# Shaping a minibinder for a muconolactone isomerase domain-containing protein

The target is a muconolactone isomerase domain-containing protein.

Target sequence: MIMKYLVHWKMRPAPAKEVLKLLDTDLKFCLNEMKEKRLLSSYAIAGRAEGFELFEVKNHEEIHKIIANAPFGPFLEFEVWPVVDFEFSLNTLKDVLEKSV

Starting binder: SDDVDSVSIIVRVDTDDDVDIVLEIDVDEDGDASLSLSAYDDDGDEIYDLDLSSDDDDDVDFEFFELAAARMLAILLQLEGATTTEVEVKEN

Predicted complex (target, then binder):
């Protein structure tokens, strides 16, 4: 079973030297998540140090591990939403509306 | 609108803890991209250097370049005590 999670990240102010120490590790982490097809999409919010990343993983424990292992984690605030495809949402609504009693 | 053969973006930031950071992003007319982030201390010595190029590594694709560029720009926006000292966009 595969679950989709939308992750919002926001960077807090951080010391330059501490950020530079982790930059290589963070980029390698992200590259691996892309290669493993867990990190599907990444979007930057224009003009802000924020973004959205779409993950596809087996369950909520896996998304927890990804977030906990994020190298920039000490500098980031995260929000996580479980999401479904729009087609799934419509099919669920159709099934609900077609049921009686 | 107008034809653009290539684009170069350079951003320089100085921080309160005496780090000078230079980010350069180059995209040519074929869509090949390179990304360079360098950092220097008060004495002008390089203390950090990262270079990424689509030509040099078969495992690095453009989606990863976009992620890396967005990360580095987000970093530059959030460094403590940072002052942007240069922004340059060149079109050829």
């Amino acid at each position: 079973m595969i679950m989709k999670y939308l992750v919002h990240w926001k960077m807090r102010p951080a010391p330059a030297k501490e950020v530079l120490k982790l930059l290589d590790t963070d980029l390698k982490f992200c590259l691996n998540e892309m290669k493993e097809k867990r990190l599907l999409s990444s979007y930057a919010i224009a003009g802000r140090a924020e973004g959205f990343e779409l993950f596809e993983v087996k369950n909520h424990e896996e998304i927890h591990k990804i977030i906990a292992n994020a190298p920039f984690g000490p500098f980031l605030e995260f929000e996580v939403w479980p999401v479904v495809d729009f087609e799934f949402s419509l099919n669920t609504l159709k099934d609900v509306l077609e049921k009686s009693v | 609108s107008d034809d653009v053969d290539s684009v170069s973006i350079i951003v320089r930031v100085d921080t309160d803890d005496d780090v000078d950071i230079v980010l350069e992003i180059d995209v040519d007319e074929d869509g090949d991209a390179s990304l360079s982030l360098s950092a220097y201390d008060d004495d002008g010595d390089e203390i950090y250097d990262l270079d990424l190029s689509s030509d040099d590594d078969d495992d690095v694709d453009f989606e990863f370049f976009e992620l890396a560029a967005a990360r580095m720009l987000a970093i530059l926006l959030q460094l403590e005590g940072a002052t942007t000292t240069e922004v340059e966009v060149k079109e050829n």

The structures and binding outcomes described here are all computed predictions, not experimental measurements.

## The sheet and the helix face

What do the changes Y48M and L77A do? In the binder's sheet, Tyr48 lies against target Leu20 and Leu23 and hydrogen-bonds to Asp24, while Leu77 on its helix touches target Arg48.

Result: The modelled interaction is about as strong as before, and the starting design stays. Met48 keeps both leucine contacts without the hydrogen bond, and Ala77 has no steady partner. Neither lost contact seems essential.

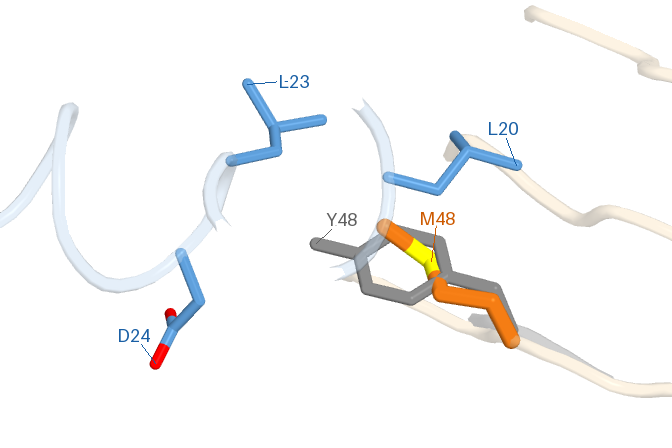
Y48M beside target Leu20, Leu23 and Asp24, with the old side chain gray, the new one orange and target residues blue. In every panel, a dashed line is a polar contact in that particular model; the text follows the consensus of the predictions, so the two can differ.

How does the binder take D17Y with Q78Y? Its loop residue Asp17 grazes target Ala16 and Lys17. Gln78, at the helix's end, touches target Met11, Arg12 and Ala49 and forms a backbone hydrogen bond with Ala14.

Result: This candidate is far less likely to bind, by the model, and is dropped. Tyr17 only brushes target Lys17. Tyr78 adds target Pro13 but loses the backbone bond, perhaps because the ring holds the two chains apart.

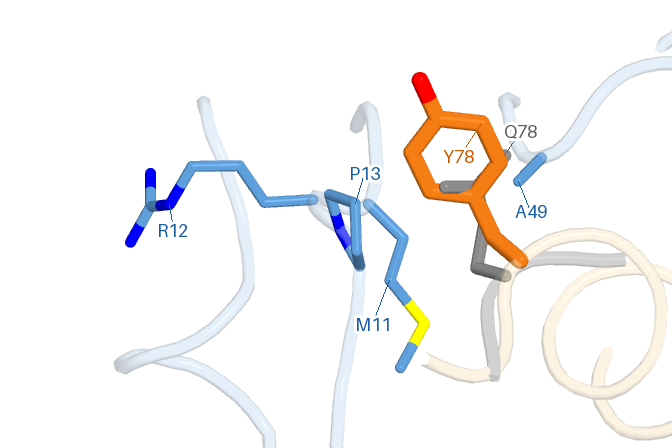
Q78Y with target Met11, Arg12, Pro13 and Ala49.

What about L67E and I75V, both on the binder's helix? Leu67 rests on target Cys30 and Ser42, and Ile75 on target Met11, Val19 and Phe72.

Result: The calculation disfavors the pair. Val75 keeps the same partners. Glu67 hydrogen-bonds to target Ser42 but brings its negative charge close to target Glu53, a plausible source of repulsion.

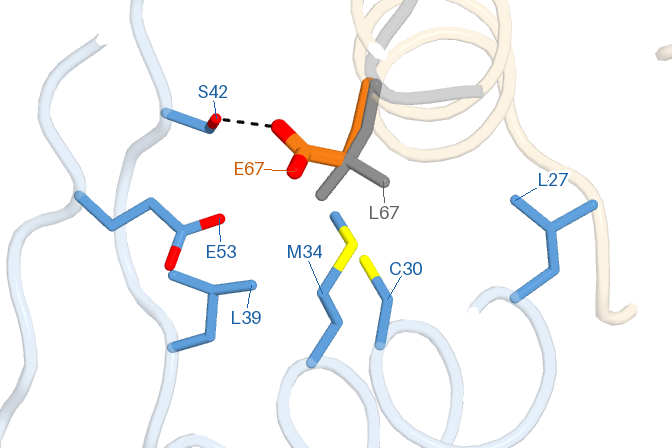
L67E among target Cys30, Ser42, Glu53 and their neighbors.

And if the same Leu67 and Ile75 undergo L67N and I75Y?

Result: The modelled interaction gets weaker. Asn67 hydrogen-bonds to the backbone of target Ser42 but leaves Cys30. Tyr75 trades target Val19 for Leu23 and hydrogen-bonds to Asp26, which loses its salt bridge to binder Arg71. The new polar bonds apparently do not repay the disturbed packing.

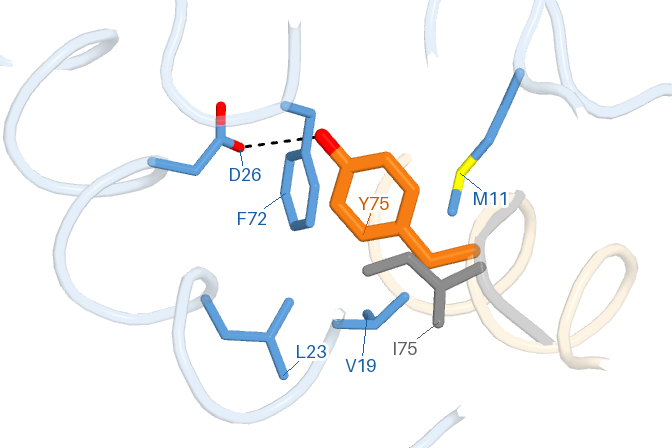
I75Y with target Met11, Val19, Leu23, Asp26 and Phe72.

## The helix ends and nearby loops

What follows from V60L and Q78A? Binder Val60, in the loop before the helix, has no steady target contact, while Gln78 sits against target Met11, Arg12 and Ala49.

Result: The modelled interaction gets stronger, and this becomes the best design so far. Leu60 reaches target Leu31. Ala78 keeps target Met11 and the backbone bond to Ala14, and binder Met72 now touches target Leu27. Extra hydrophobic reach at one end of the helix, an easier fit at the other, or both could explain the gain.

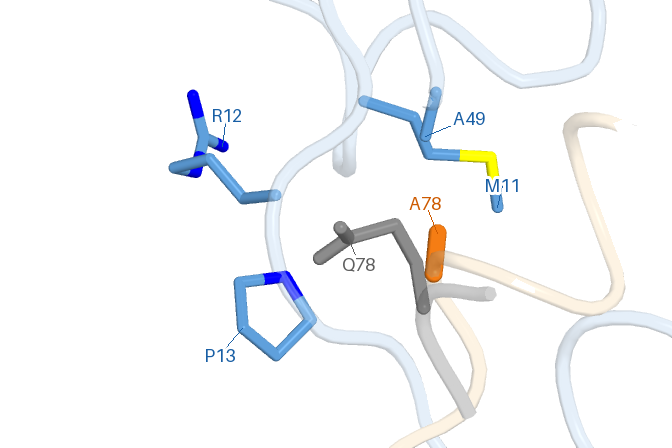
Q78A beside target Met11, Arg12, Pro13 and Ala49.

How do F64I and A74Y fare? On the binder's helix, Phe64 covers target Leu27, Leu31 and Met34, whereas Ala74 just skims target Trp9, Arg48 and Ala49.

Result: The pair is computed to be highly unfavorable. Ile64 no longer reaches target Leu27, and Tyr74 lies against target Ala44 instead. The first change probably leaves a hydrophobic patch partly uncovered, and the second may crowd the helix.

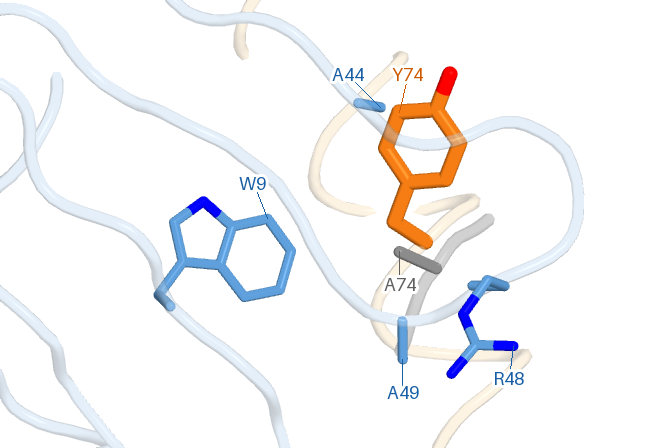
A74Y with target Trp9, Ala44, Arg48 and Ala49.

What happens with E63I and A78I? Binder Glu63, early in the helix, leans on target Met34, and Ala78 touches target Met11.

Result: By the model, the candidate is less likely to bind than the best design so far. Ile63 still meets target Met34, and Ile78 adds packing on target Arg12 and Ala14 while keeping the backbone bond. The contacts give no clear reason, though a branched side chain may fit poorly at 78.

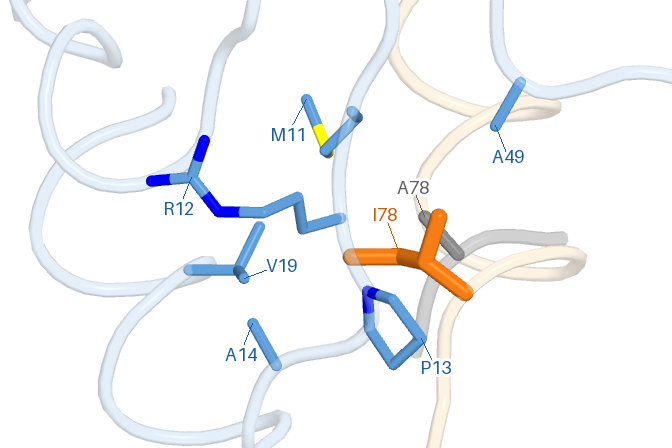
A78I near target Met11, Arg12, Pro13 and Ala14.

What is the effect of A39D and D59E? Ala39, in the binder's sheet, touches target Leu20, and its loop residue Asp59 lies just within reach of target Leu31 and Lys35.

Result: The calculation has no real preference, so neither change is kept. Both new side chains lack steady contacts. Binder Ile21 and Ile47 now meet target Leu20, which may make up for the lost alanine.

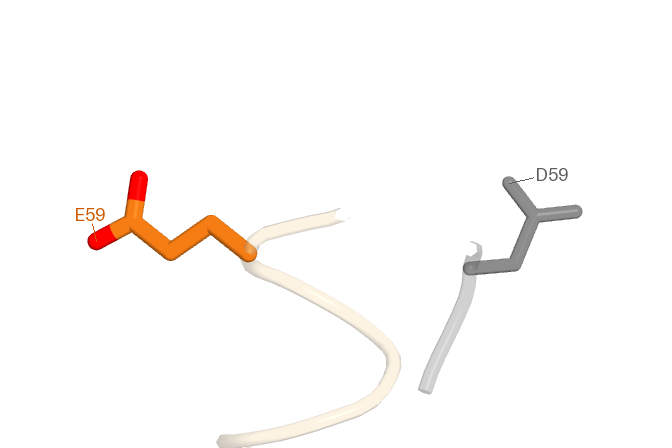
D59E, with the old binder laid onto the new pose and no target residue close enough to draw.

How about E63A with F64Q? These binder neighbors, Glu63 and Phe64, share target Met34, and Phe64 also spans target Leu27 and Leu31.

Result: The modelled interaction weakens. Ala63 hardly reaches target Met34. Gln64 keeps target Leu31 and Met34 but, like isoleucine, loses Leu27. An amide is probably a poor substitute for a broad ring on this greasy surface.

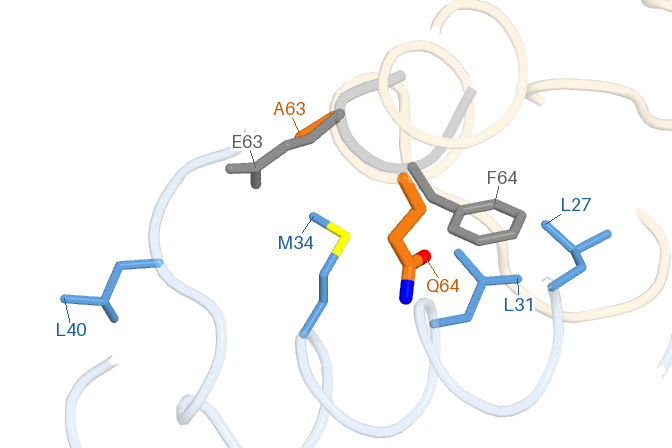
F64Q and E63A with target Leu27, Leu31 and Met34.

## The middle of the helix

What comes of R71L and A74V? Binder Arg71 forms salt bridges with target Asp26 and Glu53, and Ala74 sits lightly by target Trp9, Arg48 and Ala49.

Result: Predicted binding is essentially unchanged, and the best design so far stands. Leu71 gives up both bridges and settles on target Leu27 and Phe72, while Val74 fits against target Trp9 and Ala49. Hydrophobic packing seems able to replace the charge pairing.

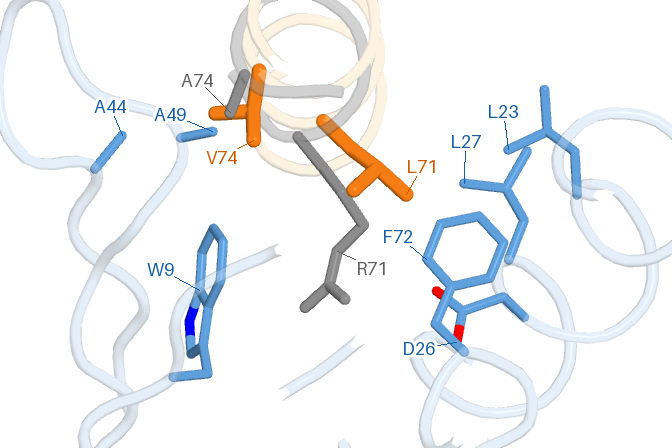
R71L and A74V near target Trp9, Leu27, Ala49 and Phe72.

What if R71M replaces that salt-bridging arginine, alongside V19L? Val19, in the binder's sheet, touches target Ala16 and Lys17.

Result: The candidate is about as likely to bind, by the model, and is not carried forward. Leu19 retains only target Lys17. Met71 finds target Leu27 and Phe72, as leucine did, again suggesting that a long nonpolar side chain can serve here.

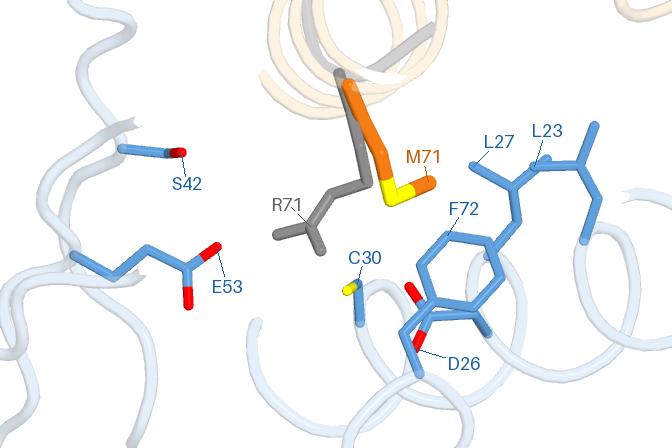
R71M with target Asp26, Leu27, Glu53 and Phe72.

Where do S38K and M72L lead? Ser38, in the binder's sheet, has no steady target contact, and Met72 on the helix lies against target Leu27.

Result: The calculation favors this candidate, which becomes the best design so far. Leu72 sits on target Leu23, binder Arg71 gains target Cys30, and Lys38 still has no steady partner. Leucine, less flexible than methionine, may seat the helix better, though an indirect effect of the lysine cannot be excluded.

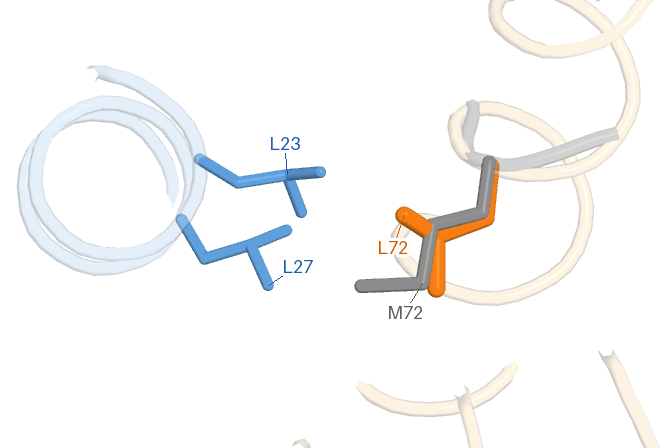
M72L beside target Leu23 and Leu27.

## The rim of the interface

What do D18G and I21L bring? Both lie in the binder's second strand, where Asp18 has no steady target contact and Ile21 grazes target Ala16.

Result: The modelled interaction hardly moves, and the changes are set aside. Gly18 has no steady partner either, and Leu21 only brushes target Ala16 and Leu20. Both positions are probably too peripheral to matter much.

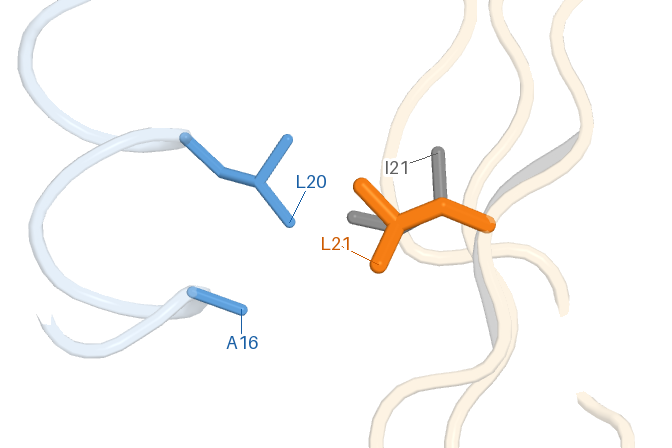
I21L near target Ala16 and Leu20.

How does the design respond to E29S and A70G? The binder's loop residue Glu29 makes no lasting target contact, and Ala70 on its helix skims target Ala44.

Result: The pair is computed to be roughly neutral and is not kept. The contacts stay as they were. Glycine tends to destabilize helices, but no net cost shows here.

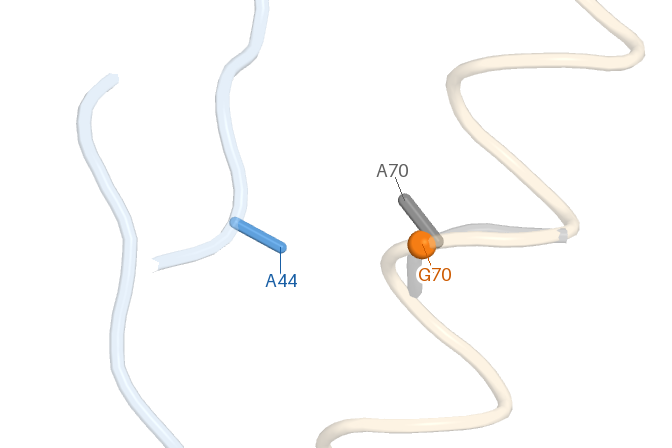
A70G next to target Ala44.

## Along the helix

What happens under R71N and L77Y? Binder Arg71 touches target Asp26 and Cys30 and forms salt bridges with Asp26 and Glu53. Leu77 rests on target Gly47 and Arg48.

Result: This candidate is disfavored by the calculation. Tyr77 adds target Ala49, but Asn71 only grazes target Trp9, Ser42 and Glu53. Asparagine offers neither salt bridges nor the packing of leucine or methionine, which may explain the loss.

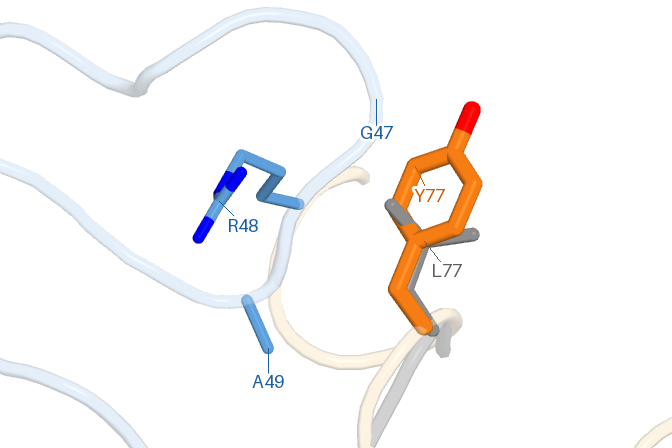
L77Y with target Gly47, Arg48 and Ala49.

And F64K together with A78S? Binder Phe64 spans target Leu27, Leu31 and Met34, while Ala78 touches target Met11 and bonds through its backbone to Ala14.

Result: The modelled interaction gets much weaker. Ser78 keeps alanine's contacts, whereas Lys64 loses target Leu27 and puts a charge by a hydrophobic patch. Lysine is the likelier cause, though the two changes are not tested separately.

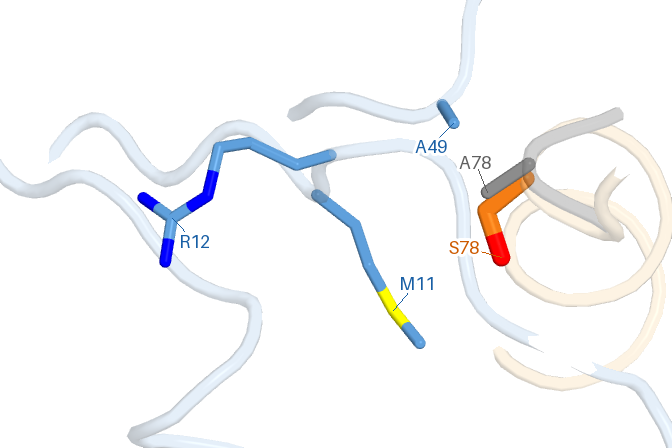
A78S near target Met11, Arg12 and Ala49.

What do L67A and I75M do? Binder Leu67 lies on target Cys30 and Ser42, and Ile75 now rests mainly on target Phe72.

Result: The pair is computed to be unfavorable. Ala67 only skims target Cys30, Met34 and Ser42, and Met75 leaves target Phe72 for Val19 and Leu23. Alanine probably underfills its site, and the shift at 75 may add to the cost.

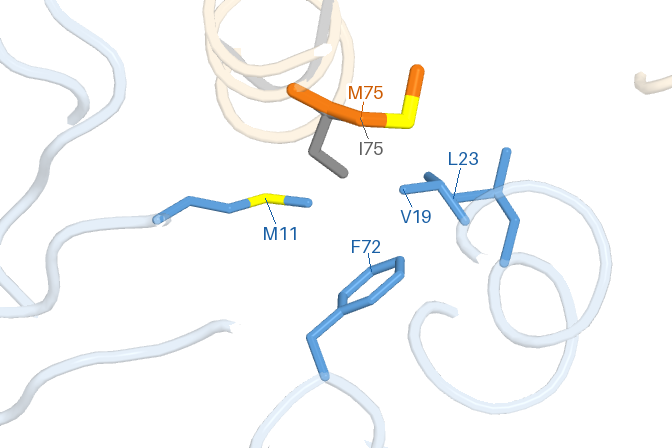
I75M with target Met11, Val19, Leu23 and Phe72.

What about I21L with R71K? Binder Ile21 grazes target Ala16, and Arg71 touches target Cys30 while pairing with Asp26 and Glu53.

Result: Binding is about equally likely, by the model, so the best design so far remains. Leu21 again makes only glancing contacts. Lys71 keeps the salt bridge to target Asp26 alone, suggesting that the one to Glu53 is dispensable.

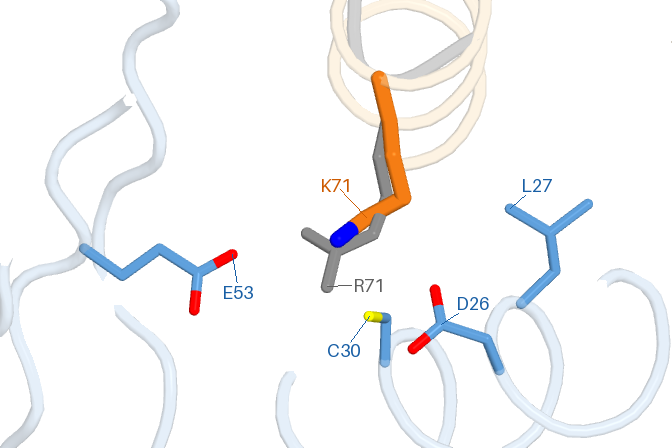
R71K beside target Asp26, Leu27, Cys30 and Glu53.

## The whole interface

The best design overall carries S38K, V60L, M72L and Q78A. Its interface is confidently predicted, and by the model it is far more likely to bind than the starting design.

Final binder: SDDVDSVSIIVRVDTDDDVDIVLEIDVDEDGDASLSLKAYDDDGDEIYDLDLSSDDDDDLDFEFFELAAARLLAILLALEGATTTEVEVKEN

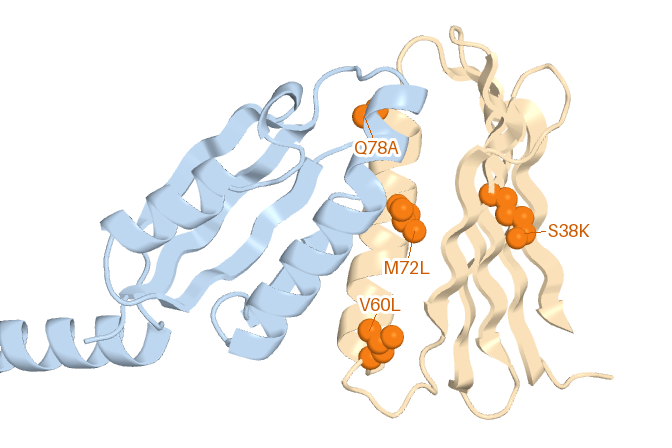
The final complex, with the target pale blue, the binder pale orange and side chains that differ from the start as orange spheres.

## What this target wants

The predictions favor a binder helix that covers the target's hydrophobic stretch from Leu23 to Met34, though paired changes leave each position's share uncertain. Binder Phe64 spans target Leu27, Leu31 and Met34, flanked by Leu60 on target Leu31 and Leu72 on target Leu23. Binder Leu67, on target Cys30 and Ser42, and Ile75, on target Phe72, also look worth keeping, since every candidate replacing them is disfavored.

Binder position 71 appears to need a long side chain, either positive to pair with target Asp26 or nonpolar to reach target Leu27 and Phe72. At 78, the predictions favor a small alanine, with the backbone bonded to target Ala14. The binder's sheet covers target Leu20 and Leu23, where tyrosine or methionine serves at 48, and the rim tolerates variation.

The calculations argue against smaller or polar replacements for binder Phe64 and Leu67, a negative charge near target Glu53, a short polar residue at binder position 71, and bulky side chains at 74 and 78.